Interviewer: What is the target?

Designer: A SUKH-4 family immunity protein from Streptomycetaceae, or possibly one domain of it. The site spans loops, strands and helices, and includes the end of the chain.

Interviewer: The target's sequence is: MPQTLGELIRHDADDLAACALPDAARSTLTWAGLPADLPLFFSADRPDAPPAGGVLADLRTHLRAAGSGIEEPVLDVLAGWTRIGTDGFCVIAVQCTGDERGLGSVWAVHPRTGSGRYVNSSVSAFLLSLELLVTSRAAMPGMDPLAAGAAVTALQSGLAEIDPDAFHKDSTWWNVIVDQMWHGLF

The starting minibinder's sequence is: MKIDLYPYEFFEEAGDGKAALPEFLRRLIEHSEGSEERIRARFREILEELEEEDDPEFAESIAVLRDYLA

Structure prediction before any mutation:
Amino acid sequence: MPQTLGELIRHDADDLAACALPDAARSTLTWAGLPADLPLFFSADRPDAPPAGGVLADLRTHLRAAGSGIEEPVLDVLAGWTRIGTDGFCVIAVQCTGDERGLGSVWAVHPRTGSGRYVNSSVSAFLLSLELLVTSRAAMPGMDPLAAGAAVTALQSGLAEIDPDAFHKDSTWWNVIVDQMWHGLF
Amino acid sequence: MKIDLYPYEFFEEAGDGKAALPEFLRRLIEHSEGSEERIRARFREILEELEEEDDPEFAESIAVLRDYLA
């Protein structure tokens, strides 16, 4: 588990006490951690090199400190969400306010518009999904096209088994990643 | 064809997909574990589309693709 994902960034439970995160997300961040660097996919925020606004910042605070220029009504919706990392382009954040069904879900947020792309229903589902992605990709070098296609199908099935919501819309973060793998990328 | 490559498709709704695309392509070249044959074929398709657009904002992406495919 930990070896597959490389370095995992964990947070002190006392530091997490000030965050708006749901209890399940706090537990995952304290005890399991998130990968420090999965190239192409995700890097967890590091306490020793914090993003604008601090580590695990309120998303509105982060976006203001980063100079995003996002309009206030959009920032008001994102207030109380928590930044946890980046995929290299979008902010990866946890929804900590709003609809009860969405609390604890993980989103990729466009840093200049604030628009969100759904990722997973929870931080723990996100972590398990990243592990499956890394394991599946490690097995792909050397596969012929038919074997590679079957491997992508198996990955997609496994991701949906971990979190059925990962594919419930056409434009989720995982839909885009799997589609890129179908095209031979990643 | 329309370019539907993450992050281009998501960022172009705000008009900044062209600026994001060269870095994404570089990261694919450096980190992709997909089949080299399939990656090269897909990149040729993308390059052809970008060259047909004849948009100077694609110049950096075109250069990245040409260098890789050379």

How should I read the results?

Designer: All structures and changes in binding are computed, not measured. Each step is compared with the parent sequence, the best design so far.

Interviewer: Take Y6F/R42D. Binder Tyr6 hydrogen-bonds to target Asp87 and rests on Val176, while binder Arg42 lies against target Leu185.

Designer: The pair is predicted to diminish binding, and no reliable pose emerges. Either the lost hydroxyl or the reversed charge could be responsible.

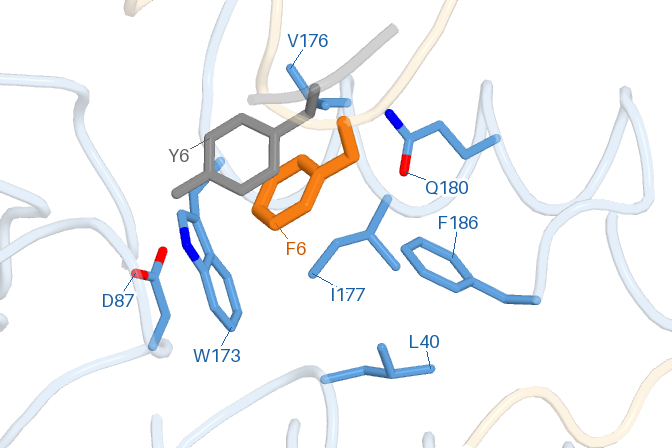
Y6F near target Asp87 and Val176, with the old side chain gray, the new one orange and target residues blue. Only one of the repeated predictions is pictured each time, with dashes for its possible hydrogen bonds; a bond that most other predictions lack is treated as absent in the text.

Interviewer: What about L28V/S35N? Binder Leu28 nestles against target Leu40, Leu185 and Phe186; binder Ser35 grazes target Gly184.

Designer: This is expected to enhance affinity, so both swaps stay. Val28 makes lighter contact, but Asn35 hydrogen-bonds to the target's Gly184 backbone, which may compensate.

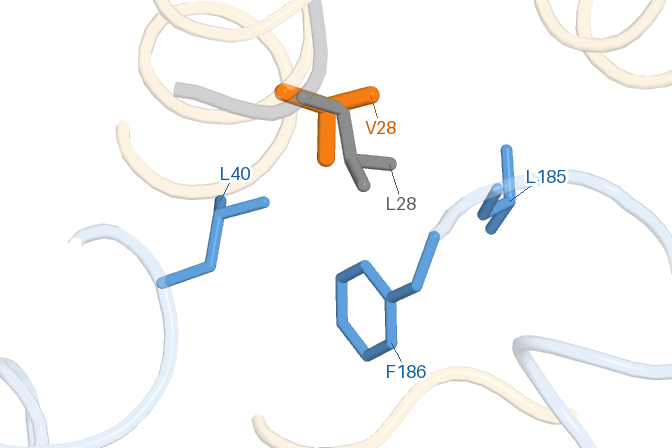
L28V beside target Leu40, Leu185 and Phe186.

Interviewer: And Y6Q/D16I/F24H? Binder Tyr6 bonds to target Asp87, binder Asp16 forms a salt bridge with target Arg112, and binder Phe24 touches target Phe89, Leu185 and Phe186.

Designer: That is computed to be strongly unfavorable, with no trustworthy pose. Losing aromatic packing and a charge pair together is probably too much.

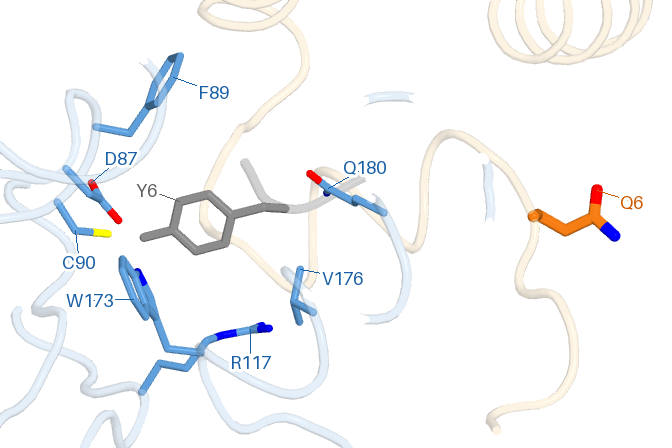
Y6Q, overlaid on the parent's pose, near target Asp87, Trp173 and Val176.

Interviewer: F11T changes only binder Phe11, which sits against target Phe89, Cys90, His110 and Pro111.

Designer: It is predicted to be deleterious, and the binder's placement becomes uncertain. Threonine is probably too small to cover that patch.

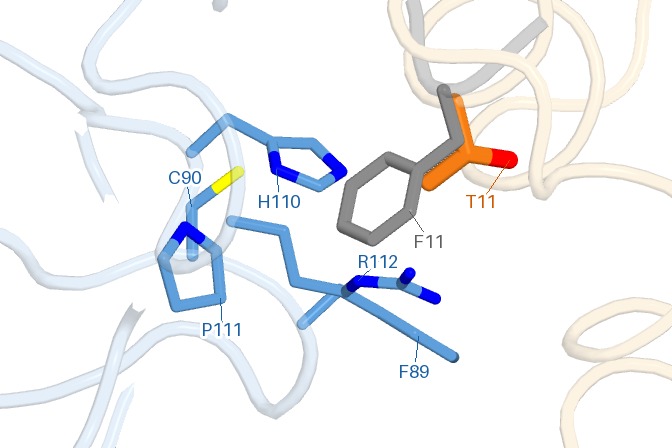
F11T near target Phe89, His110 and Pro111.

Interviewer: Consider F10Y/D16E/V28L. Binder Phe10 contacts target Cys90, His110, Ser115 and Arg117; binder Asp16 pairs with target Arg112; binder Val28 skims target Leu40, Leu185 and Phe186.

Designer: Together they are expected to reduce affinity. Glu16 keeps the salt bridge and Leu28 packs more fully, but Tyr10 loses target His110 and Ser115, which may outweigh that.

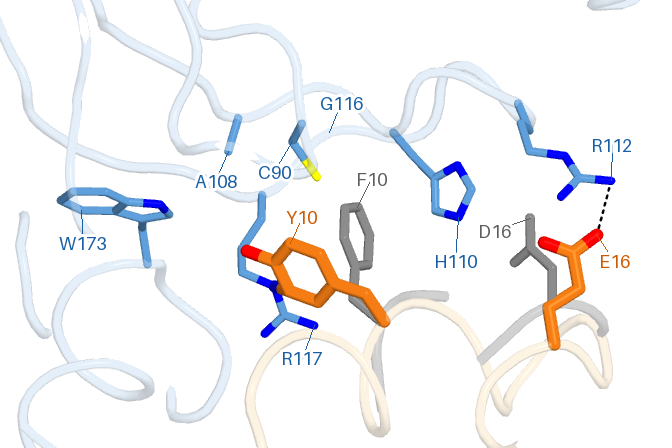
F10Y/D16E near target Cys90, His110, Arg112 and Arg117.

Interviewer: How about F11R, replacing the binder ring that lies on target Phe89, Cys90, His110 and Pro111?

Designer: The swap is computed to be unfavorable, leaving no dependable pose. Arginine has length, but this patch seems to prefer a nonpolar ring.

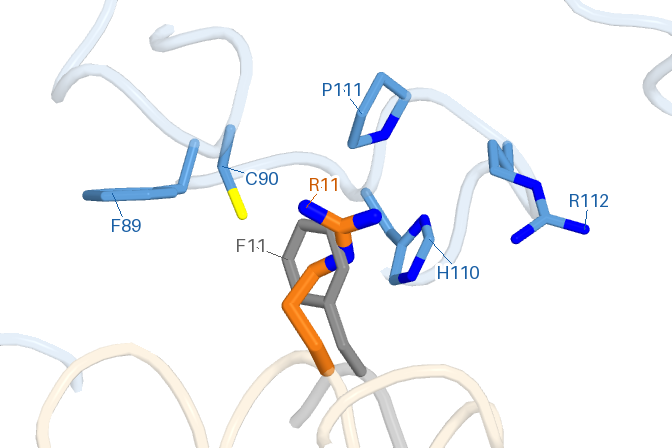
F11R near target Phe89, His110 and Arg112.

Interviewer: What does I39R do? Binder Ile39 leans on target Leu185.

Designer: It is predicted to boost binding and joins the parent sequence. Arg39 packs against target Gly184 and Leu185 and hydrogen-bonds to the His183 and Gly184 backbone. Arginine likely suits this spot by combining a greasy stem with a polar tip.

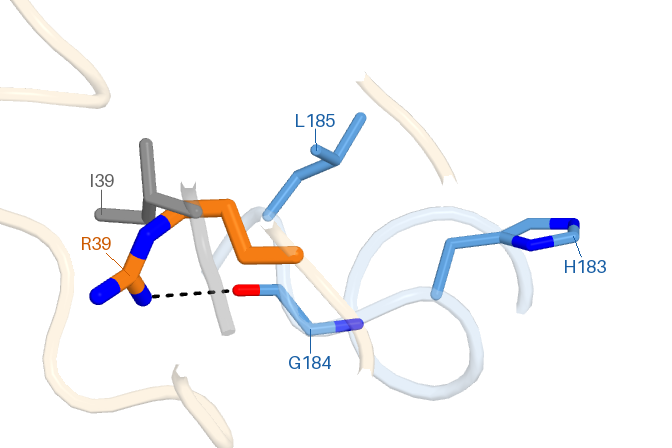
I39R beside target His183, Gly184 and Leu185.

Interviewer: In F24D/R38Q, binder Phe24 starts against target Phe89 and Phe186, and binder Arg38 bonds to the backbone of target Pro145 and Trp182.

Designer: Affinity is expected to fall sharply, and no convincing pose remains. A carboxylate between aromatic rings is probably costly, though shortening Arg38 may also matter.

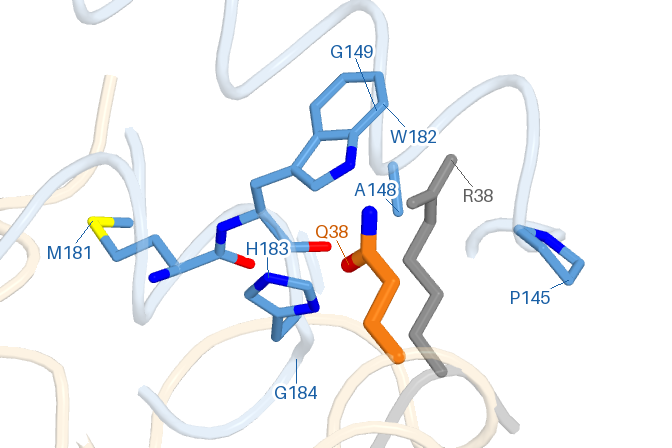
R38Q, overlaid on the parent's pose, near target Pro145 and Trp182.

Interviewer: And R38W alone? Binder Arg38 both packs against and hydrogen-bonds to target Pro145 and Trp182.

Designer: This is predicted to diminish binding. Trp38 spreads farther, reaching target Ala148, Gly149, His183 and Gly184, but loses the hydrogen bonds. Binder Glu33 also loses its salt bridge to target Arg137. Extra packing apparently cannot replace those polar links.

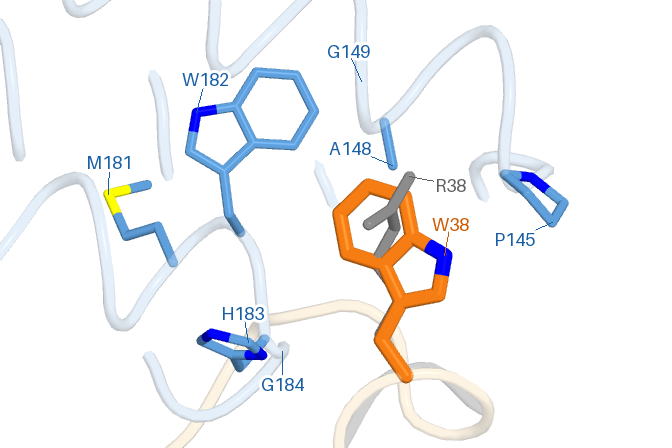
R38W near target Pro145, Ala148 and Trp182.

Interviewer: Take F10Q/F24G/R39T. Binder Phe10 covers target Cys90, His110, Ser115 and Arg117, binder Phe24 meets target Phe89 and Phe186, and binder Arg39 holds target His183 through Leu185.

Designer: The set is predicted to be highly deleterious, without a credible pose. Glycine removes a ring and may loosen the helix, but no swap can be singled out.

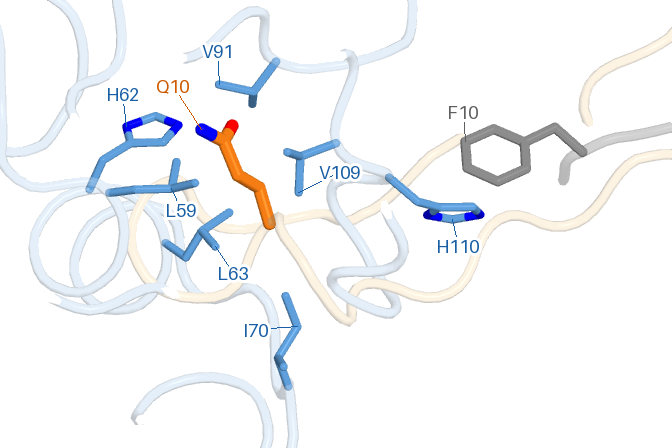
F10Q, overlaid on the parent's pose, with target Val91, Val109 and His110.

Interviewer: What of F10P/N35S? Binder Phe10 has those same partners; binder Asn35 now bonds to the target's Met143 backbone and touches Pro145 and Ala148.

Designer: The pair is computed to be unfavorable. Pro10 makes no lasting contact, and Ser35 loses the hydrogen bond. Proline may also distort the first helix.

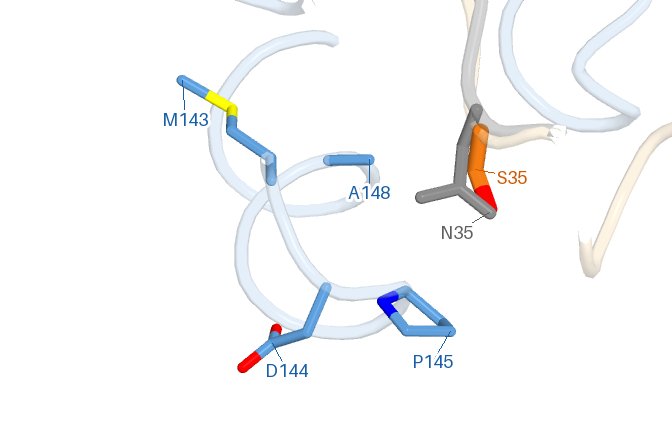
N35S near target Met143, Pro145 and Ala148.

Interviewer: With F11L/F24P/R27N, all the original binder residues touch target Phe89. Binder Phe11 also meets target His110 and Pro111, and binder Phe24 meets target Phe186.

Designer: These are expected to reduce affinity greatly, and the pose is unresolved. Stripping the packing around target Phe89 while putting proline in a helix probably explains it.

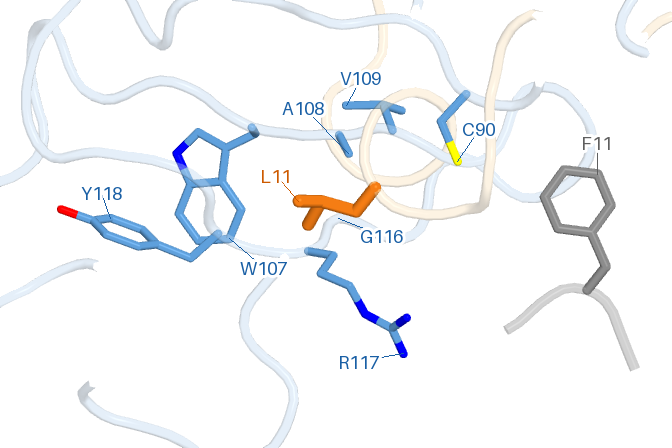
F11L, overlaid on the parent's pose, with target Cys90, Val109 and Arg117.

Interviewer: And F10Y/G34A/R39T? Binder Phe10 lies by target His110 and Arg117, binder Gly34 bonds backbone to backbone with target Phe186, and binder Arg39 holds target His183 through Leu185.

Designer: Binding is predicted to diminish. Tyr10 loses target His110, Ala34 trades its hydrogen bond for contact with target Pro141, and Thr39 only brushes the surface. A looser hold on the target's tail is a plausible cause.

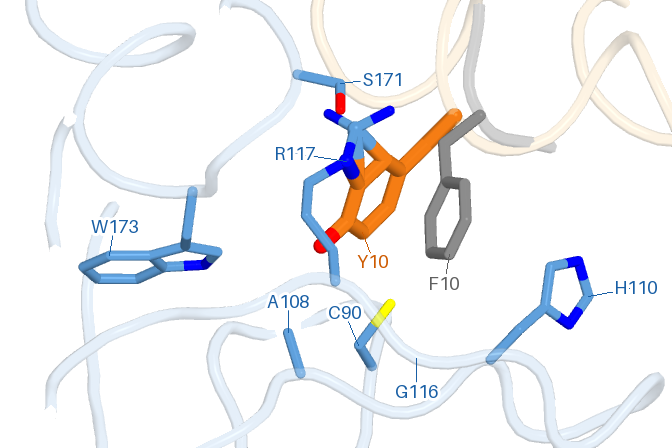
F10Y near target Cys90, His110 and Arg117.

Interviewer: Consider F10Y/F11H/E37Q. Both binder phenylalanines touch target His110, Phe11 also reaches target Phe89 and Pro111, and binder Glu37 rests on target Pro145.

Designer: This is predicted to be deleterious. Tyr10 and His11 gain hydrogen bonds around target His110, and Gln37 keeps its contact. However, target Pro111 loses its ring partner and binder Glu9 its salt bridge to target Arg117, perhaps costing more.

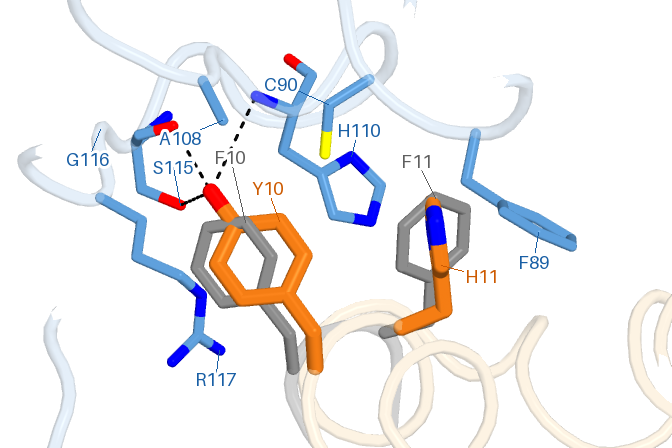
F10Y/F11H near target Phe89, His110 and Ser115.

Interviewer: How does E12R/E33Q fare? Binder Glu12 has no regular partner; binder Glu33 pairs with target Arg137 and bonds to the Phe186 backbone.

Designer: It is computed to be favorable, and both swaps carry forward. Gln33 keeps the backbone bond, hydrogen-bonds to target Arg137 and adds packing on Pro141, so the salt bridge seems dispensable. Arg12 makes no stable contact, leaving its share unclear.

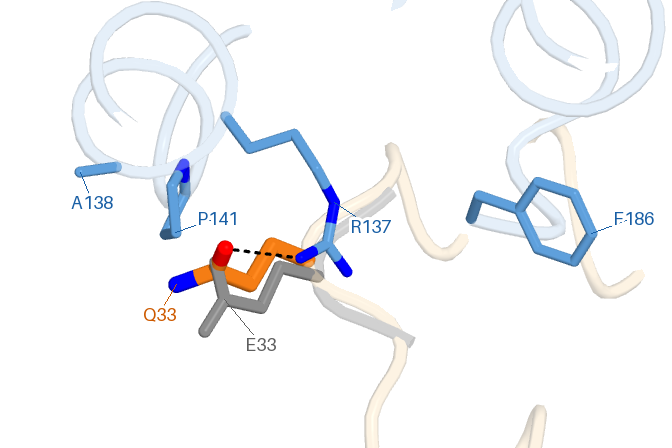
E33Q beside target Arg137, Pro141 and Phe186.

Interviewer: What about D4W/F10Q/E48A? Binder Asp4 bonds through its backbone to target Gln180, binder Phe10 now touches target Phe89, His110 and Pro111, and binder Glu48 has no consistent contact.

Designer: The trio is predicted to be beneficial and is kept. Gln10 hydrogen-bonds to target His110 and Arg117, while binder Phe11 regains target His110 and Pro111. That rearrangement may help, but F10Q also appeared in a set that fared much worse. Trp4 and Ala48 add no contacts to explain the gain.

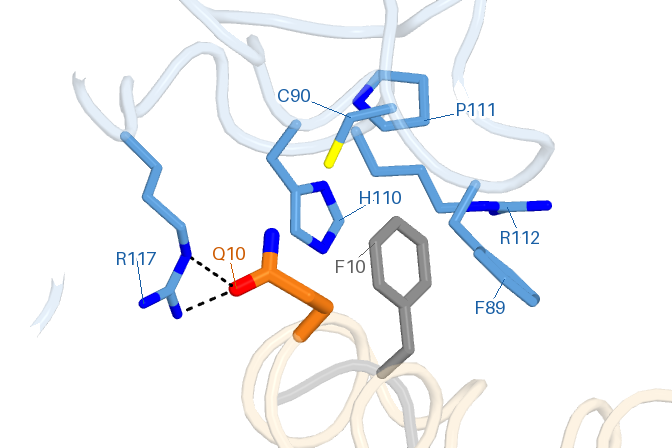
F10Q near target Cys90, His110 and Arg117.

Interviewer: And E9Q/E37Q? Binder Glu9 grazes target Arg117, and binder Glu37 rests on target Pro145.

Designer: Affinity is expected to drop. Gln37 keeps its contact, but Gln9 has none, and binder Gln10 loses its bond to target Arg117. Negative charge nearby may help hold that arginine.

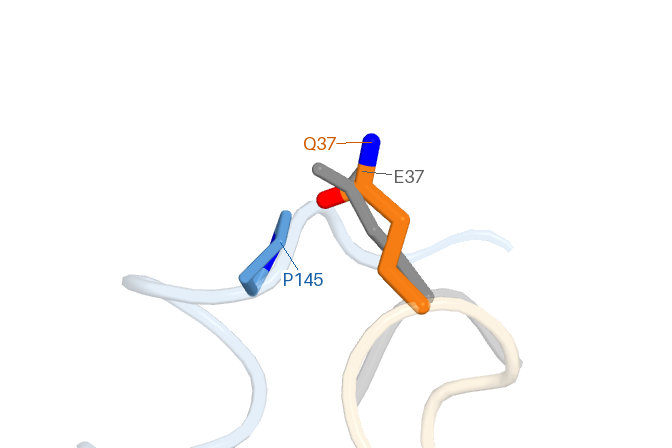
E37Q beside target Pro145.

Interviewer: Which design is best overall?

Designer: The one carrying D4W/F10Q/E12R/L28V/E33Q/S35N/I39R/E48A. It has a confidently modelled interface and is predicted to bind far better than the start.

Its sequence is: MKIWLYPYEQFREAGDGKAALPEFLRRVIEHSQGNEERRRARFREILAELEEEDDPEFAESIAVLRDYLA

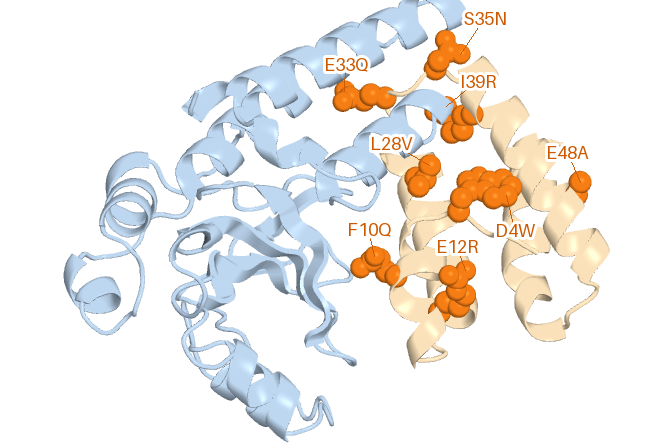
The final complex, target pale blue and binder pale orange, with side chains that differ from the start as orange spheres.

Interviewer: So what does this target want from a binder?

Designer: The predictions favor aromatic rings around target Phe89, supplied by binder Tyr6, Phe11 and Phe24, with the tyrosine also bonding to target Asp87. The evidence is most direct for Phe11, since the others changed only in combinations. Binder position 10 can take a polar glutamine facing target Arg117, and Asp16 supplies a charge partner for target Arg112.

Around the target's tail, they favor hydrogen bonds to the backbone from binder Gln33, Gly34, Asn35, Arg38 and Arg39, with nonpolar Val28 and Phe43 against target Leu185. They disfavor small or charged residues replacing the rings at 11 and 24, prolines in the contacting helices, and bulk that costs Arg38 its hydrogen bonds.